User: How does a small helical protein grip a patch of nonpolar strand side chains bordered by arginines, aspartates and glutamates? The target is an IclR-ED domain-containing protein from Chloroflexota, and the binder has 80 residues.

Target: MPIMTDLAARLNETCDLSVYNRGEVYFIEVVQGSRALTVAAAVGRSLPVHATASGKVLLAHLPDAESEAALEGPLVAHTQRTITRPGELRRQLDVVRAQGFAFDDEELEPGVRAVSAPVRDRDGNVIAALSVTCPTSRLPLEGVSAVAAEARQAADAISRRLGWR

Starting binder: MSRRQWKIMVDAVMEVLIEASEVPDREERKRRATALLEERIRANPEIDGEEAMKILGLLLTIGADWAYVEELPERGRRLR

Folding the sequences together gives this model.
Amino acid sequence: MPIMTDLAARLNETCDLSVYNRGEVYFIEVVQGSRALTVAAAVGRSLPVHATASGKVLLAHLPDAESEAALEGPLVAHTQRTITRPGELRRQLDVVRAQGFAFDDEELEPGVRAVSAPVRDRDGNVIAALSVTCPTSRLPLEGVSAVAAEARQAADAISRRLGWR
Amino acid sequence: MSRRQWKIMVDAVMEVLIEASEVPDREERKRRATALLEERIRANPEIDGEEAMKILGLLLTIGADWAYVEELPERGRRLR
């Protein structure tokens, strides 16, 4: 997908497009960064939905019954930063909806940060998440909003191709 | 499936969604996207039709009919 290829080239970080599948994030497209230290991801693989930026984007926009069902399952701790309490995860999802992106601050894996933005269909439904994933050494906290803006712009471009206003 | 074959498949799915996006009615749009993907599968044997239809279903029906999507076996992110 040219939009993702261009994003990955500008940032030289791993970018992915993912969907919600049975409580998990399922990768359907990945463009890997080319630096020696890079986050590896592969199509056809999955990640925990509660511990990832893409998962939080998808959860924030699922119908309420489905998002609550996902929250009632065990929220396994992958790191000391993983959100493991349903109430805290719900509050994070409110932030995601309000700001238009999600942030993963080492919640799945120490040393890894990600931002993710919603991809929408013609009706405005969130059908996928576009994510940028980096080592923390290349994404300090003060840089998160700039990378999130890049991710949101690319996600909006894909959404417009899908008929979103 | 090879990375190349996977990419051909996902490109086909995304292209039919884009083509069908012109249809204002949501249910008609879904039927149009499905029919377009079926045509592409018939025309290109490199497309894994079963997997293509699963991915289209996920994109059309987030939160519905998850019974058609099989187990996803592996974690997909780590530092290398």

Reply: It has to cover the nonpolar surface while accommodating the charges around it. Every structure and binding effect here is a computational judgement drawn from a model of the interface, not a measurement.

User: What happens if the binder's Glu74 goes to Asp?

Reply: Predicted binding stays about the same. Neither acid keeps steady contact with the target from this spot in helix 4, so the starting sequence remains the working design.

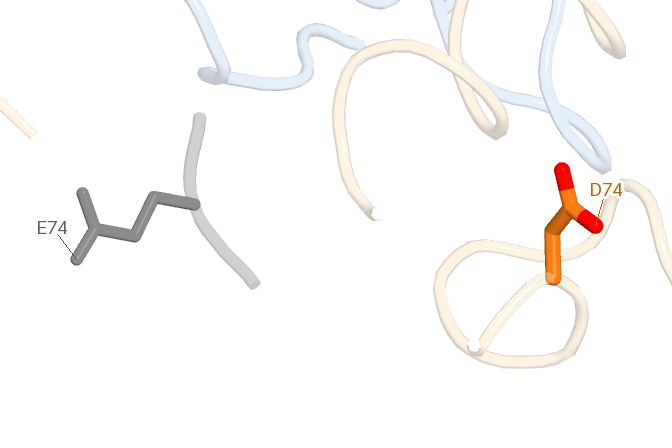
Glu74 to Asp, with the old binder laid onto the new pose and no target residue near enough to draw; close-ups show old side chains in gray, new ones in orange and target residues in blue. The close-ups each come from a single predicted structure, whose polar contacts are dashed; a bond that most other predictions lack is treated as absent in the text.

User: And Ile55 to Phe, in helix 3?

Reply: That is predicted to weaken binding. Isoleucine rests against the target's Ile28, whereas the phenylalanine candidate cannot be placed with confidence. The ring may be too bulky there, and Ile55 stays.

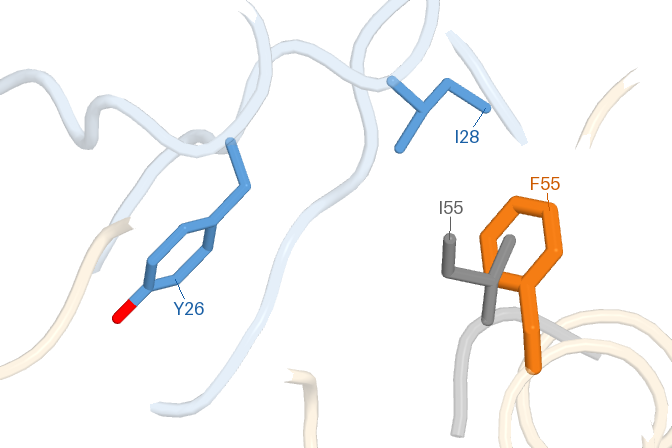
Ile55 to Phe, beside target Tyr26 and Ile28.

User: What about Arg78 to Ser, in helix 4?

Reply: It makes little difference to predicted binding. Arginine has no steady partner, while serine forms a backbone-to-backbone hydrogen bond with target Ala40. Elsewhere, binder Arg26 loses its salt bridge to target Asp121. The change is not kept.

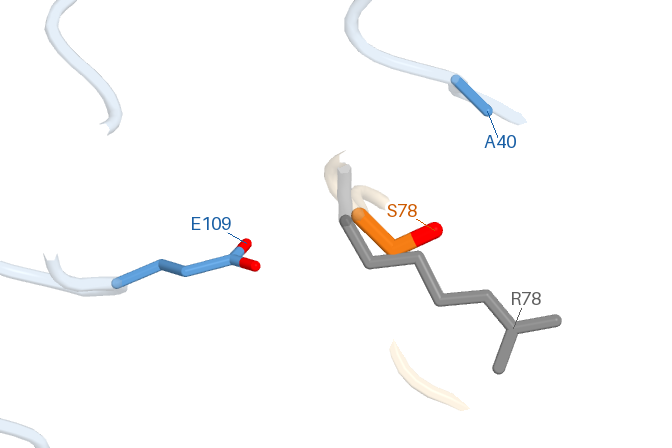
Arg78 to Ser, with target Ala40 and Glu109.

User: How does Trp6 to Gln fare in helix 1?

Reply: This candidate is predicted to bind worse. Tryptophan lies against the target's Tyr26, Val43 and Gly44 and hydrogen-bonds to its Ile28 backbone. Glutamine keeps that bond and the Val43 contact, but loses the other two as the pose shifts. The broad ring seems to matter beyond its hydrogen bond, and it is retained.

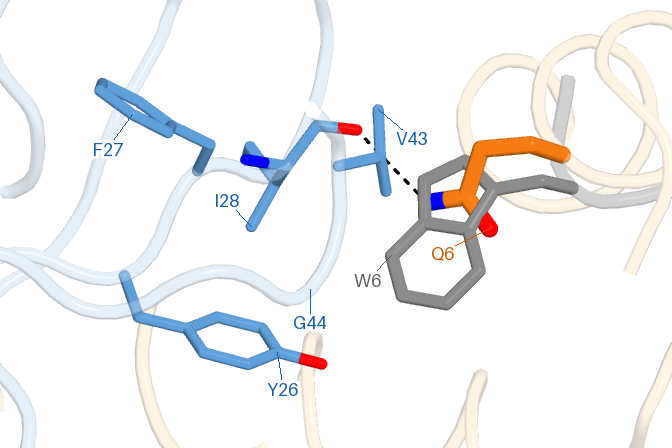
Trp6 to Gln, among target Tyr26, Phe27, Ile28, Val43 and Gly44.

User: Suppose Leu59, in helix 3, goes to Gln.

Reply: The change is predicted to weaken binding greatly. Leucine sits on the target's Val19, Ile28 and Ile127, and no reliable pose emerges without it. Burying an amide among those hydrocarbons probably leaves it without hydrogen-bond partners. Leu59 stays.

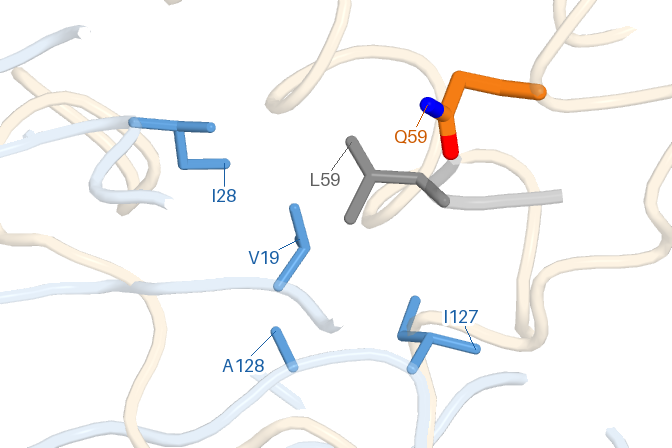
Leu59 to Gln, laid onto the earlier pose, with target Val19, Ile28, Ile127 and Ala128.

User: What does the binder's Leu17 to Phe do?

Reply: It is predicted to bind worse. This helix 1 leucine only grazes target Leu162, so lost contact explains little. The new pose is uncertain, but the ring might crowd the interface or the binder's own helices. It is set aside.

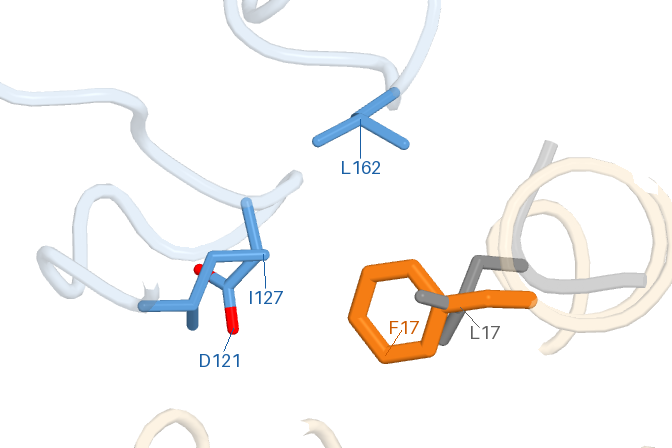
Binder Leu17 to Phe, near target Asp121, Ile127 and Leu162.

User: And its neighbour, Ile18 to Asp?

Reply: That candidate is predicted to bind far worse and is dropped. Isoleucine leans on target Arg161, and the aspartate version has no dependable pose. Although an acid might seem a natural partner, arginine also has a hydrocarbon stem, which a nonpolar side chain may suit better.

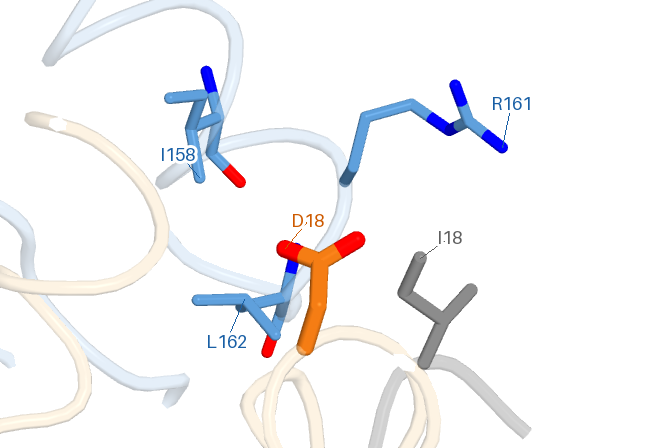
Ile18 to Asp, laid onto the earlier pose, with target Ile158, Arg161 and Leu162.

User: What about Val10 to Ala, Leu17 to Phe and Val69 to Ala together?

Reply: The trio is predicted to weaken binding, leaving the pose uncertain, and none is kept. Originally, Val10 brushes target Ile28 and Glu29, Leu17 brushes target Leu162, and Val69 has no lasting contact. Phe17 alone is already unfavorable, so the alanines cannot be judged.

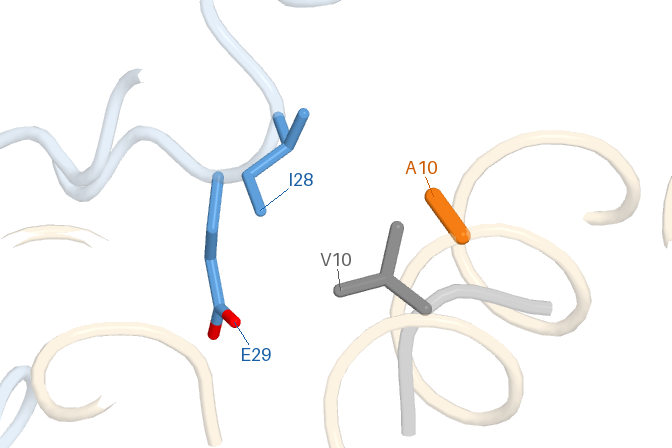
Val10 to Ala, laid onto the earlier pose, with target Ile28 and Glu29.

User: How about Trp66 to Gln, in helix 4?

Reply: This is predicted to strengthen binding greatly, and it becomes the working design. Tryptophan packs against target Tyr20 and hydrogen-bonds to target Glu66, while glutamine merely skims target Arg22. The pose shifts, however: binder Lys54 meets target Tyr26 and binder Glu70 forms a salt bridge with Arg22, though Leu59 leaves target Ile28. Removing the ring plausibly lets the binder settle into a better fit.

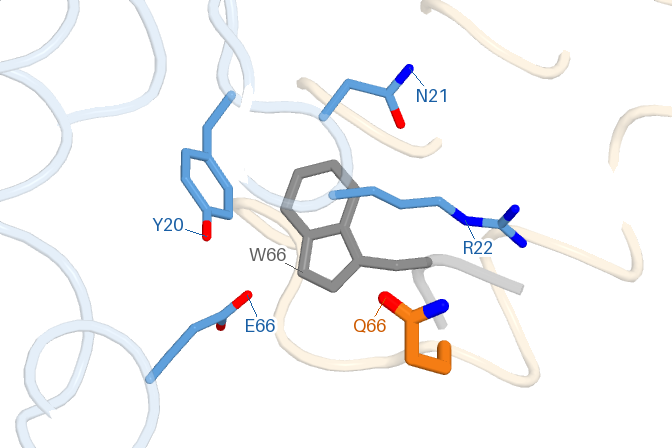
Binder Trp66 to Gln, with target Tyr20, Asn21, Arg22 and Glu66.

User: What does Ala64 to Ser do in the loop before helix 4?

Reply: Predicted binding is essentially level. Alanine lightly touches target Pro63 and Glu66, and serine holds no steady contact. The pose moves, restoring Leu59 against target Ile28 but losing the Lys54 and Ile55 packing and the Glu70 salt bridge. Alanine stays in the working design.

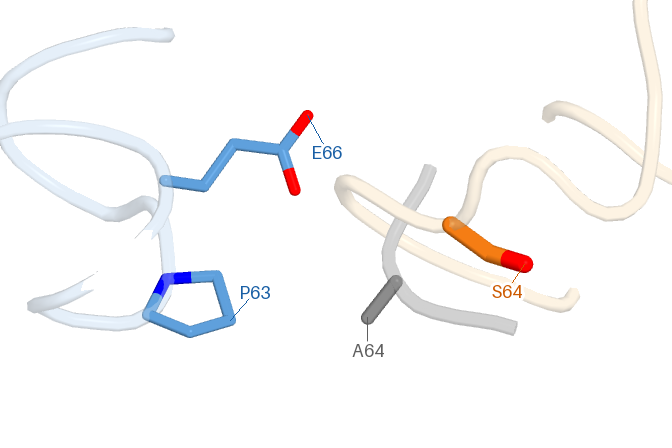
Ala64 to Ser, near target Pro63 and Glu66.

User: And the binder's Leu17 to Ile?

Reply: No real change in binding is predicted, so leucine remains. Isoleucine makes fuller contact with target Leu162, which also gains binder Ile18 but loses binder Ser21. The position appears to tolerate a side chain of leucine's size better than a ring.

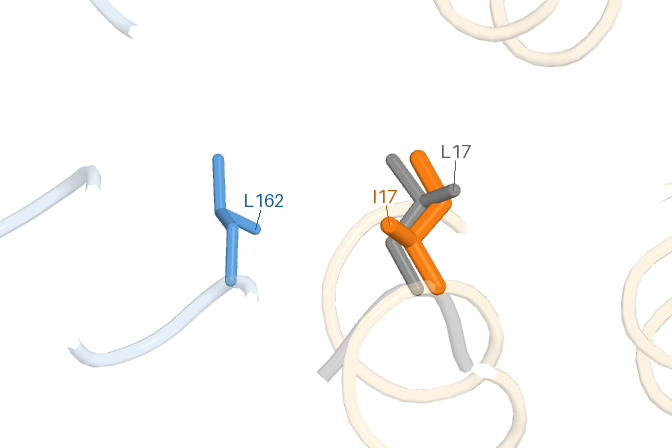
Binder Leu17 to Ile, beside target Leu162.

User: What about Glu22 to Asp, in helix 1?

Reply: It is predicted to bind about as well, and is not adopted. Either acid only just reaches target Arg122, so shortening it presumably costs little.

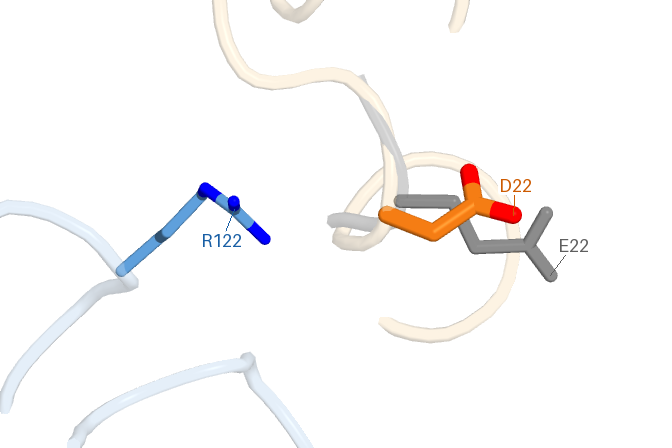
Glu22 to Asp, beside target Arg122.

User: Suppose the loop residue Ile62 goes to Gly.

Reply: That is predicted to strengthen binding, and Gly62 joins the working design. Isoleucine presses on target Asn125 and Ile127, whereas glycine lightly contacts target Tyr20, Leu62, Val126 and Ile127. Binder Ala64 now packs against target Pro63, Gln66 hydrogen-bonds to target Arg22, and Leu59 trades target Ile127 for Ile28. A smaller, more flexible residue may let the loop lie closer.

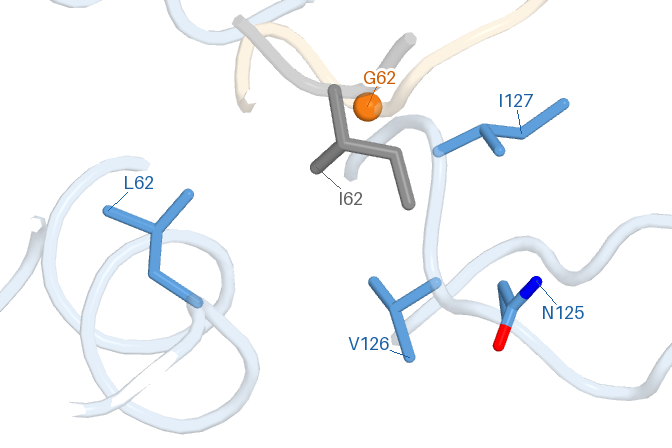
Binder Ile62 to Gly, with target Leu62, Asn125, Val126 and Ile127.

User: How do Met14 to Phe, Ala64 to Ser and Pro73 to Ile fare together?

Reply: The candidate is predicted to bind better, and all three are carried forward. In helix 1, Phe14 keeps methionine's contacts with target Met1 and Leu162 and adds target Leu17 and Ile28. Ser64 rests on target Pro63 as alanine does, and neither residue at 73 steadily touches the target. Binder Leu59 also regains target Ile127, and Gln66 hydrogen-bonds to target Asn21. Fuller nonpolar packing by Phe14 is a plausible cause, but its contribution is not isolated.

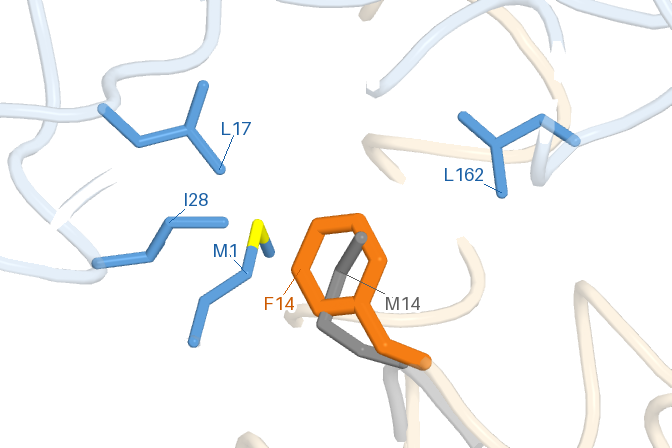
Met14 to Phe, among target Met1, Leu17, Ile28 and Leu162.

User: And Ile18 to Asp with Glu22 to Gln and Gly63 to Ile?

Reply: This combination is predicted to bind much worse and is discarded. Asp18 replaces packing on target Arg161 with a salt bridge, and Gln22, like glutamate, hardly reaches target Arg122. Where glycine grazes target Tyr20, Ile63 presses on Tyr20, Leu62 and Pro63. Binder Ser64 loses Pro63, and Gln66 loses its bond to target Asn21 and its packing on Arg22. Loop crowding may contribute, but Asp18 alone is very unfavorable and could account for the drop.

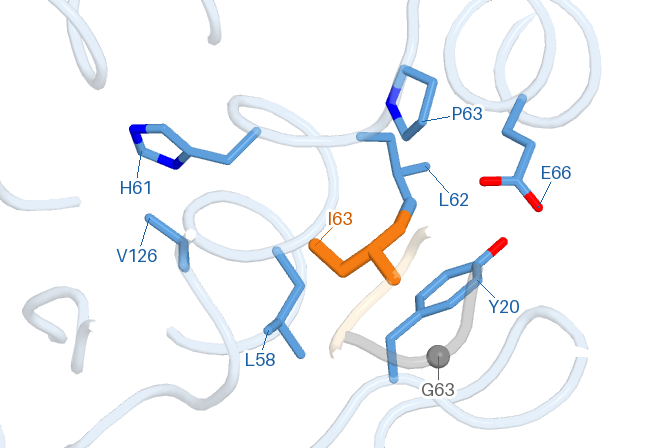
Gly63 to Ile, with target Tyr20, Leu62, Pro63 and Glu66 among its neighbours.

User: Which design comes out best overall?

Reply: The one with Phe14, Gly62, Ser64, Gln66 and Ile73. It is predicted to bind far better than the start, with a confidently modelled interface.

Final binder: MSRRQWKIMVDAVFEVLIEASEVPDREERKRRATALLEERIRANPEIDGEEAMKILGLLLTGGSDQAYVEELIERGRRLR

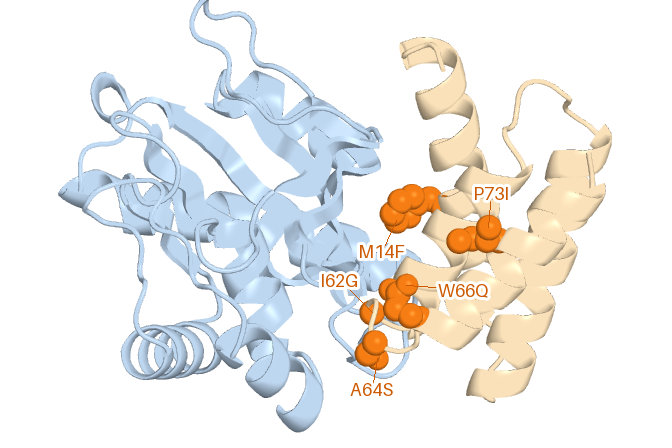
The final complex, with the target in pale blue, the binder in pale orange and side chains that differ from the start as orange spheres.

User: What does this target want from a binder?

Reply: The predictions favor a nonpolar centre, with binder Ile55, Leu58 and Leu59 covering target Val19, Ile28 and Ile127. Helix 1 extends it with a broad ring at 6, a nonpolar residue at 18 against target Arg161, and possibly phenylalanine at 14.

At the rim, they favor glycine at binder position 62 and glutamine over tryptophan at 66. The best model also pairs binder Glu70 with target Arg22, and binder Arg26 and Arg29 with target Asp123, though no candidate changes those residues.

They disfavor glutamine at 6 or 59, phenylalanine at 17 or 55, and aspartate at 18, even in a candidate where it forms a salt bridge.